# Recognition of a DUF1566 domain by a minibinder

An exposed strand edge poses a mixed chemical problem: its backbone offers hydrogen bonds that demand precise alignment, while the side chains around it call for a partner of matching shape and polarity. On the DUF1566 domain-containing protein from Janthinobacterium lividum, such an edge lies among aromatic side chains, a short loop and an arginine-bearing helix.

Target sequence: MYAGIIRGANGGPDEHLVLLDGDTDGVTWEAACAWAEAKGATLPTRAEQRLLMANLPDRFQARYYWSSEQAGPSTAWGQGFISGLQFSNHRSYEGRARAVRRFPI

Starting minibinder, 65 residues: MSPERAEAIRREFERLVRANLGEDYTLDVSVEADDFGEPVIVVYGPDPDDLNPLDELSAEARRAV

Here is the predicted structure of the unmutated complex.
């Protein structure tokens, strides 16, 4: 599923963002990361989650989804897909995950 | 997004949280801009049992401001 273009930062390249099939539930952050990596993909960054909320909100459950970004030594970021609230949780929290790939423009 | 609007959204979100989830409900909240300049409410802190009420109040706070 095409999600749009993520703008490059600091002169970096813009990329196409693609949302992969598969939606898993009840996973810790480390499990979510491993699950995405097993698909040859990654969890979205926080910026990518904001784009997904804007462009493909109906492809998500109205639940919390993990991002790829840690927030602190024991916490990681994610986003609720009701309104796009971004919230850090302890990495042992059992959230949902979806995976993305990026392609150069 | 102006700093004044960001602060107004943050205050409204905290007000709604206290009103709907309890006066003792405390969160560490900031407001950031997305790539389009729109507000994103960002919460740091302990894990709540249910994130959906907070996410709903986030939407309400942004509409109110």
């Amino acid at each position: 599923m095409y999600a749009g273009i993520i703008r490059g930062a600091n002169g970096g390249p813009d990329e196409h963002l693609v949302l992969l099939d598969g939606d898993t539930d009840g996973v810790t952050w480390e499990a979510a990361c491993a699950w995405a990596e097993a698909k040859g993909a990654t969890l979205p960054t926080r910026a990518e989650q904001r784009l997904l909320m804007a462009n493909l909100p109906d492809r998500f459950q109205a639940r919390y989804y993990w991002s790829s970004e840690q927030a602190g030594p024991s916490t990681a970021w994610g986003q609720g897909f009701i309104s796009g609230l971004q919230f850090s949780n302890h990495r042992s929290y059992e959230g949902r995950a979806r995976a993305v790939r990026r392609f150069p423009i | 997004m102006s700093p004044e609007r960001a602060e107004a959204i943050r205050r409204e979100f905290e007000r709604l949280v206290r009103a709907n989830l309890g006066e003792d409900y405390t969160l560490d909240v900031s407001v950031e801009a997305d790539d389009f300049g729109e507000p994103v409410i960002v919460v740091y802190g302990p894990d709540p049992d249910d994130l959906n009420p907070l996410d709903e109040l986030s939407a309400e706070a942004r509409r109110a401001v």

All structures and outcomes here are computed predictions, and none is measured.

In the starting model, the binder's second strand pairs with the backbone of target Q86 and S88. Its second helix lies against target F87, L85 and the F81–S83 loop, and its first strand faces target R46 and R50. Each variant is made from the template, the best design so far, and compared with it.

(1) D55F with A59S is predicted to render the binder less potent at binding the target. Binder D55, in the second helix, hydrogen-bonds to the backbone of target F81, I82, S83 and L85, whereas binder A59 only grazes S83. A phenyl ring cannot make those bonds, a plausible cause of the loss, but the replacements are not separated and the variant has no reliably modelled pose. Neither is kept.

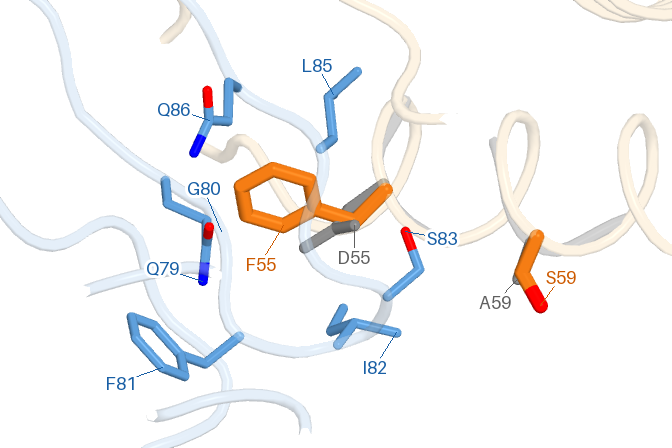
D55F and A59S laid onto the template's pose near target F81, I82, S83 and L85, with old side chains gray, new ones orange and target residues blue. Only one of the repeated predictions is pictured each time, with dashes for its possible hydrogen bonds; the text follows the consensus of the predictions, so the two can differ.

(2) V40I and V42I on the binder leave predicted binding about flat against the template. On the second strand, position 40 still rests against target R50 and Q86, and position 42 against target W77. The extra methylene groups seem to fit without finding new partners, and the template stands.

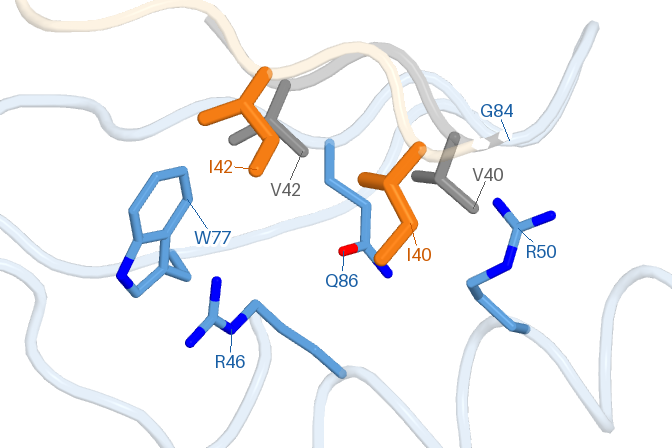
V40I and V42I beside target R50, W77 and Q86.

(3) The computed outcome for V42T, relative to the template, is a wash. Threonine has nearly the shape of valine and keeps the contact with target W77. Nearby, binder G45 gains a hydrogen bond to target S88 while binder D47 lets go of target N89 and H90, shifts that may offset each other. Valine stays.

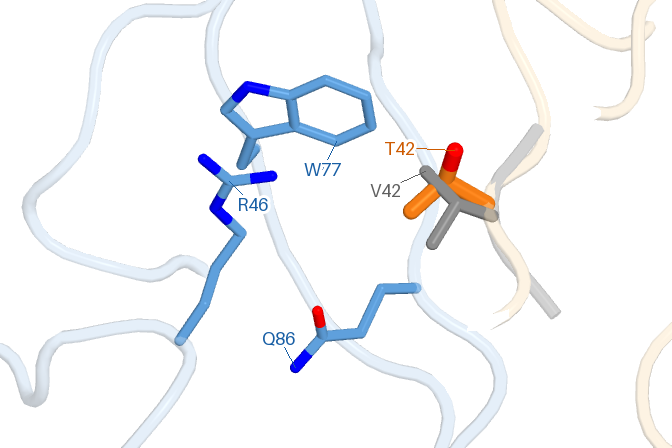
V42T with target R46, W77 and Q86.

(4) According to the prediction, the variant carrying L51R and D55E binds worse than the template. In the second helix, binder L51 lies against target Y64 and F87. Arginine brings charge to this aromatic patch, and glutamate lengthens the carboxylate's reach toward the target loop. Either could spoil the fit, and no dependable pose emerges to distinguish them. Both are discarded.

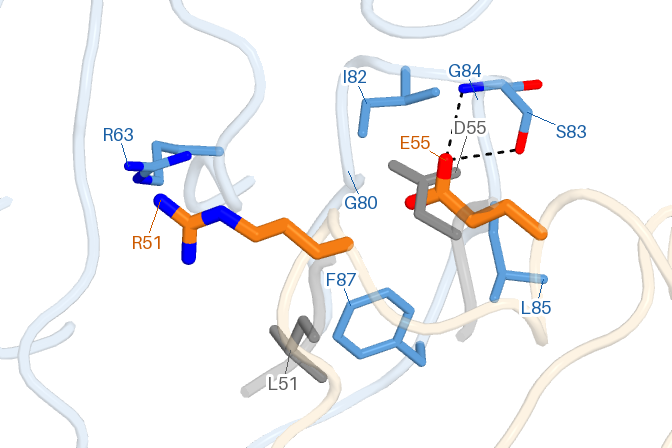
L51R and D55E with target R63, I82, S83 and F87.

(5) Introduced into the template, E32N produces a gain in predicted binding. Binder E32, on the first strand, forms a salt bridge with target R46, whereas asparagine has no lasting target contact. However, binder D34 now forms a salt bridge with target R50, and binder R62 comes close to that same arginine. The new ion pair may outweigh both the lost one and the repulsion. E32N is carried forward.

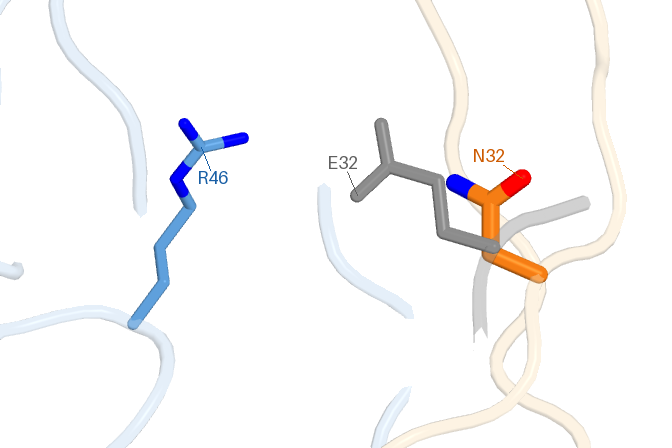
E32N beside target R46.

(6) Modelled binding by the D34F variant trails far behind that of the template. The first-strand aspartate both touches target R50 and pairs with its charge. Phenylalanine removes that charge and adds bulk, and the binder can no longer be placed with confidence. This suggests that a small acidic residue suits the position, and D34 remains.

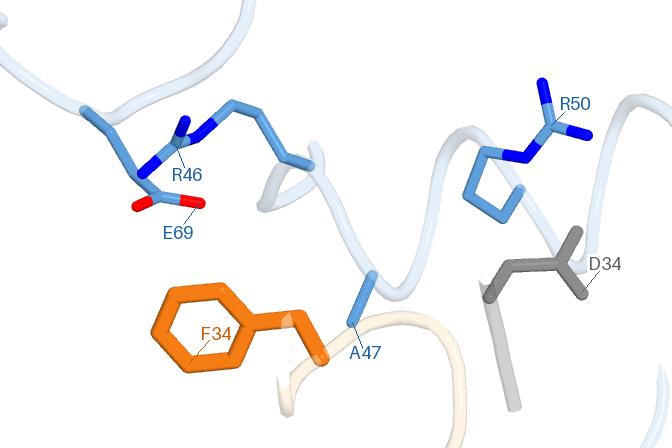
D34F laid onto the template's pose near target R46, A47 and R50.

(7) F36Q with L51A is expected to render the binder far less potent. Binder F36, in a loop, covers L51 and A54 of the target helix, while the binder's own L51 meets target Y64 and F87. The pair strips nonpolar surface from both patches and leaves the pose uncertain. The damage cannot be apportioned, and neither replacement is kept.

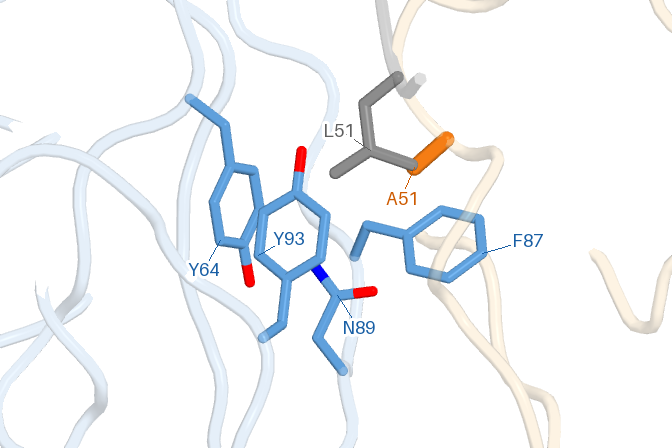
L51A laid onto the template's pose near target Y64, F87 and Y93.

(8) L51W on the binder sends predicted binding down against the template. The indole keeps contact with target F87 and hydrogen-bonds to target Y93, but leaves Y64. Hydrogen bonds from binder V43 to target S88 and from binder N52 to target A62 also disappear, as though the large ring displaces the surrounding interface. Leucine is retained.

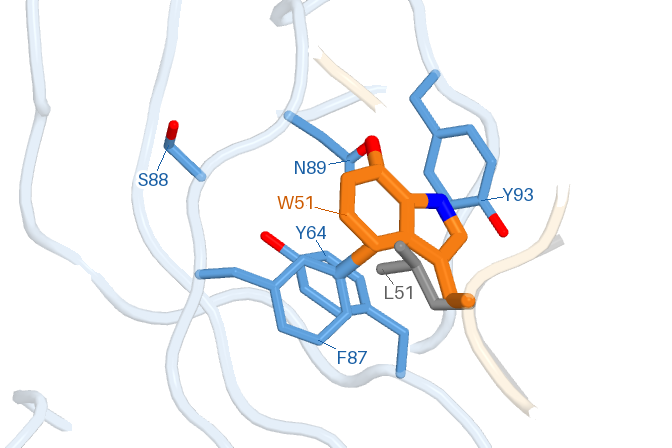
L51W among target Y64, F87, S88 and Y93.

(9) The computed outcome for P48Q, relative to the template, is a gain. This loop position touches target F87 before and after. Binder G45 acquires a backbone hydrogen bond to target S88, although binder D47 loses contact with target N89. Removing proline's ring may let the loop settle more favorably. P48Q joins the template.

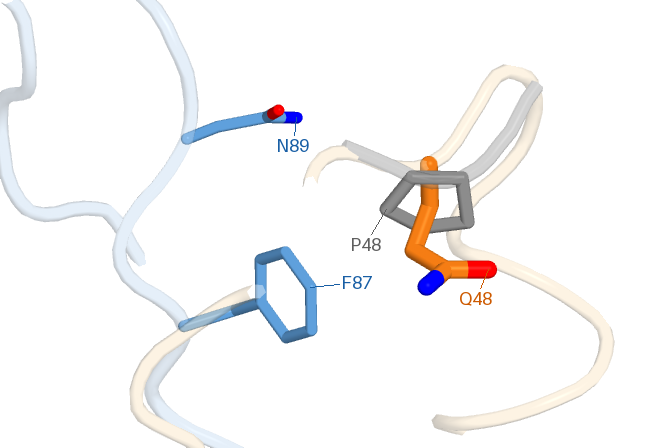
P48Q beside target F87 and N89.

(10) According to the prediction, the variant carrying I41V and L51K binds far worse than the template. Binder I41 pairs with the backbone of target Q86 and leans on target L85. Valine shortens this strand side chain, while lysine puts a charge where leucine met the aromatic patch. Both could weaken nonpolar packing, but there is no trustworthy pose to confirm it. The template is unchanged.

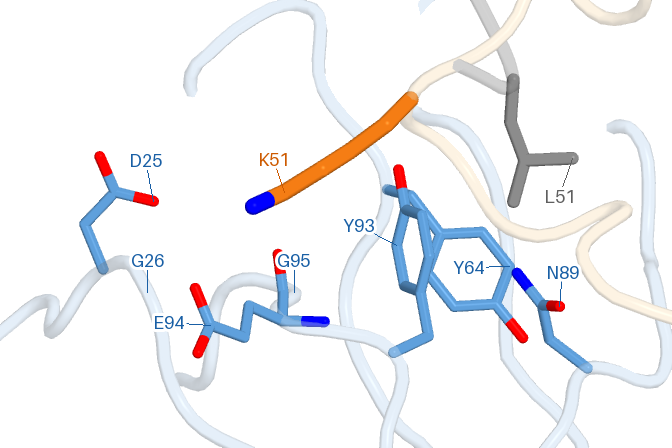
L51K laid onto the template's pose near target Y64, N89 and Y93.

(11) Introduced into the template, S58T and A59S produce a large loss in predicted binding. In the second helix, binder S58 hydrogen-bonds to target S83 and touches target L85, with binder A59 at the fringe of S83. Each replacement adds a little bulk, so crowding is possible, although the variant's placement is too uncertain to show it. Both are dropped.

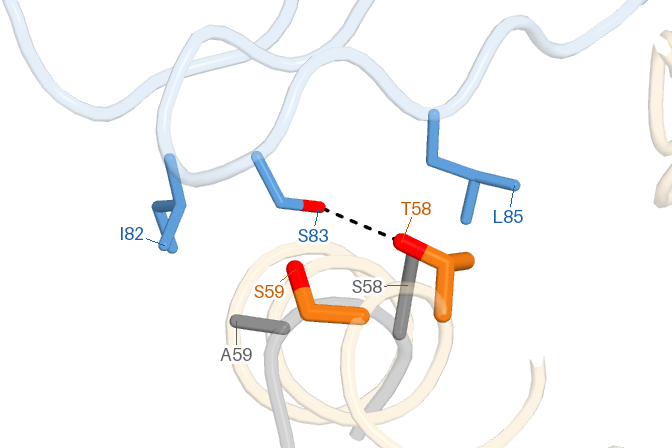
S58T and A59S with target I82, S83 and L85.

(12) Modelled binding by the V42I variant resembles that of the template. Isoleucine lies on target W77 as valine does, and an added backbone pairing between binder G45 and target S88 brings no evident benefit. The position appears tolerant of β-branched residues, and the template stays as it is.

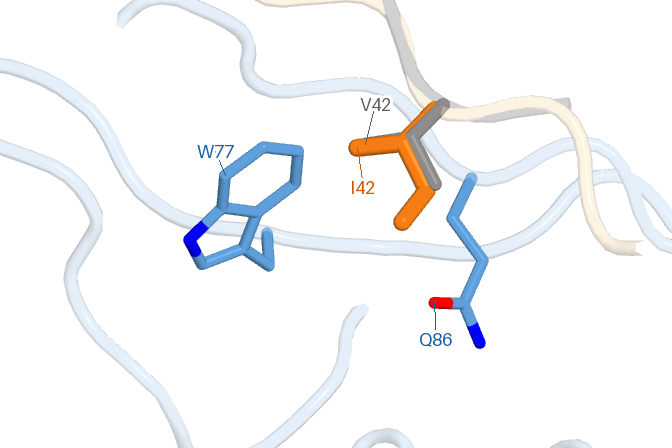
V42I beside target W77 and Q86.

(13) Y44R with S58A is predicted to render the binder far more potent. On the second strand, arginine preserves tyrosine's contact with target W77, possibly as a cation–π interaction, and its backbone hydrogen-bonds to target S88. Alanine gives up the hydrogen bond to target S83 but stays against L85, where a small, nonpolar helix former should suit. Binder D47, Q48 and L51 also gain contacts with target N89. The credit belongs to the pair, and both are carried forward.

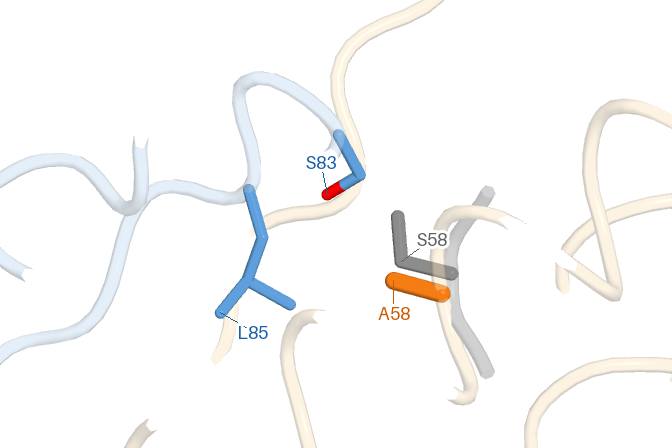
S58A beside target S83 and L85.

(14) V42I and D50H on the binder bring predicted binding down against the template. Position 42 keeps target W77, while loop position 50 loses its faint contact with target Y93. Binder D47 also disengages from target N89 and H90. Since V42I alone is neutral in variant 12, a loop disturbance from D50H is the likelier cause, though it is not tested separately. Neither is adopted.

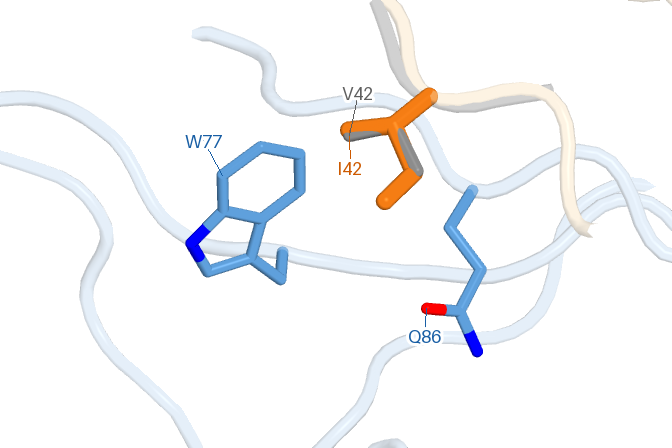
V42I with target W77 and Q86.

(15) The computed outcome for V42I with R62L, relative to the template, is a gain. Isoleucine again meets target W77. In the second helix, leucine only brushes target S83, but it removes a positive charge from beside target R50. Relief of repulsion is a reasonable inference, given the earlier neutrality of V42I, although R62L is not tested alone. Both enter the template.

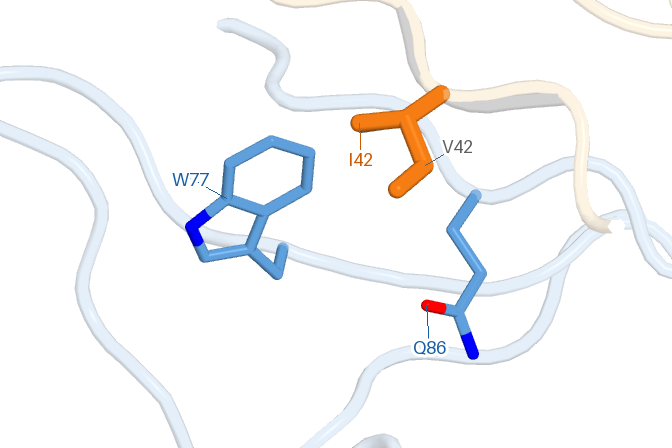
V42I near target W77 and Q86.

(16) According to the prediction, the variant carrying D47N and E56I binds worse than the template. Binder D47 contacts target N89 and hydrogen-bonds to the backbone of H90, whereas asparagine merely skims target F87. Neighboring binder Q48 also loses its hydrogen bonds to N89 and H90. Isoleucine, in the second helix, packs more closely with target I82, but apparently cannot compensate for the loosened loop. Neither replacement is kept.

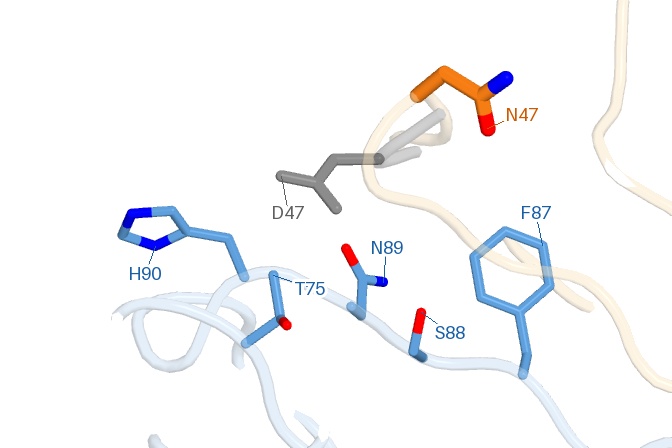
D47N with target F87, S88, N89 and H90.

The best design overall is variant 15, which carries E32N, V42I, Y44R, P48Q, S58A and R62L. It is predicted to bind far better than the starting design, and its interface is modelled with confidence.

Final sequence: MSPERAEAIRREFERLVRANLGEDYTLDVSVNADDFGEPVIIVRGPDQDDLNPLDELAAEALRAV

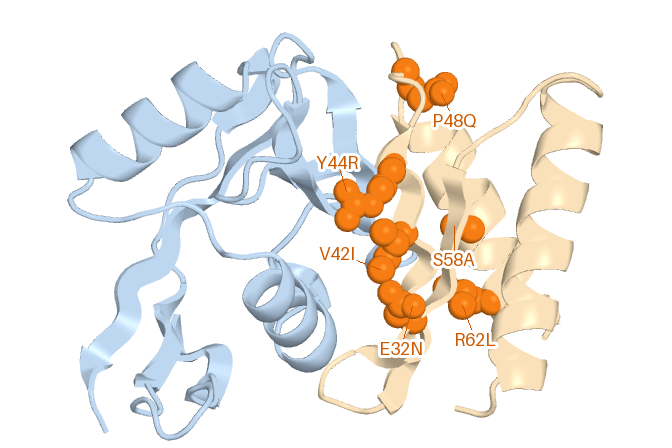
The whole final complex, with the target pale blue, the binder pale orange and side chains that differ from the start as orange spheres.

The predictions favor a binder that pairs its backbone at I41 and V43 with target Q86 and S88, then covers the adjacent nonpolar surface. Leucine suits binder position 51, against target Y64 and F87: tryptophan fares worse, as do paired replacements that include alanine, lysine or arginine there. Binder F36 covers part of the target helix. Beside target W77, position 42 accepts valine, isoleucine or threonine, and arginine at 44 is favored together with alanine at 58.

The models also favor aspartate at binder position 34, facing target R50, and, on the evidence of paired replacements, at 47 and 55, facing target backbone. A contact need not be worth keeping, since improved variants surrender the E32 salt bridge and the S58 hydrogen bond. The features to avoid appear to be loss of those aspartates, charge or a marked size change at 51, added bulk at 58 and 59 together, and positive charge near target R50.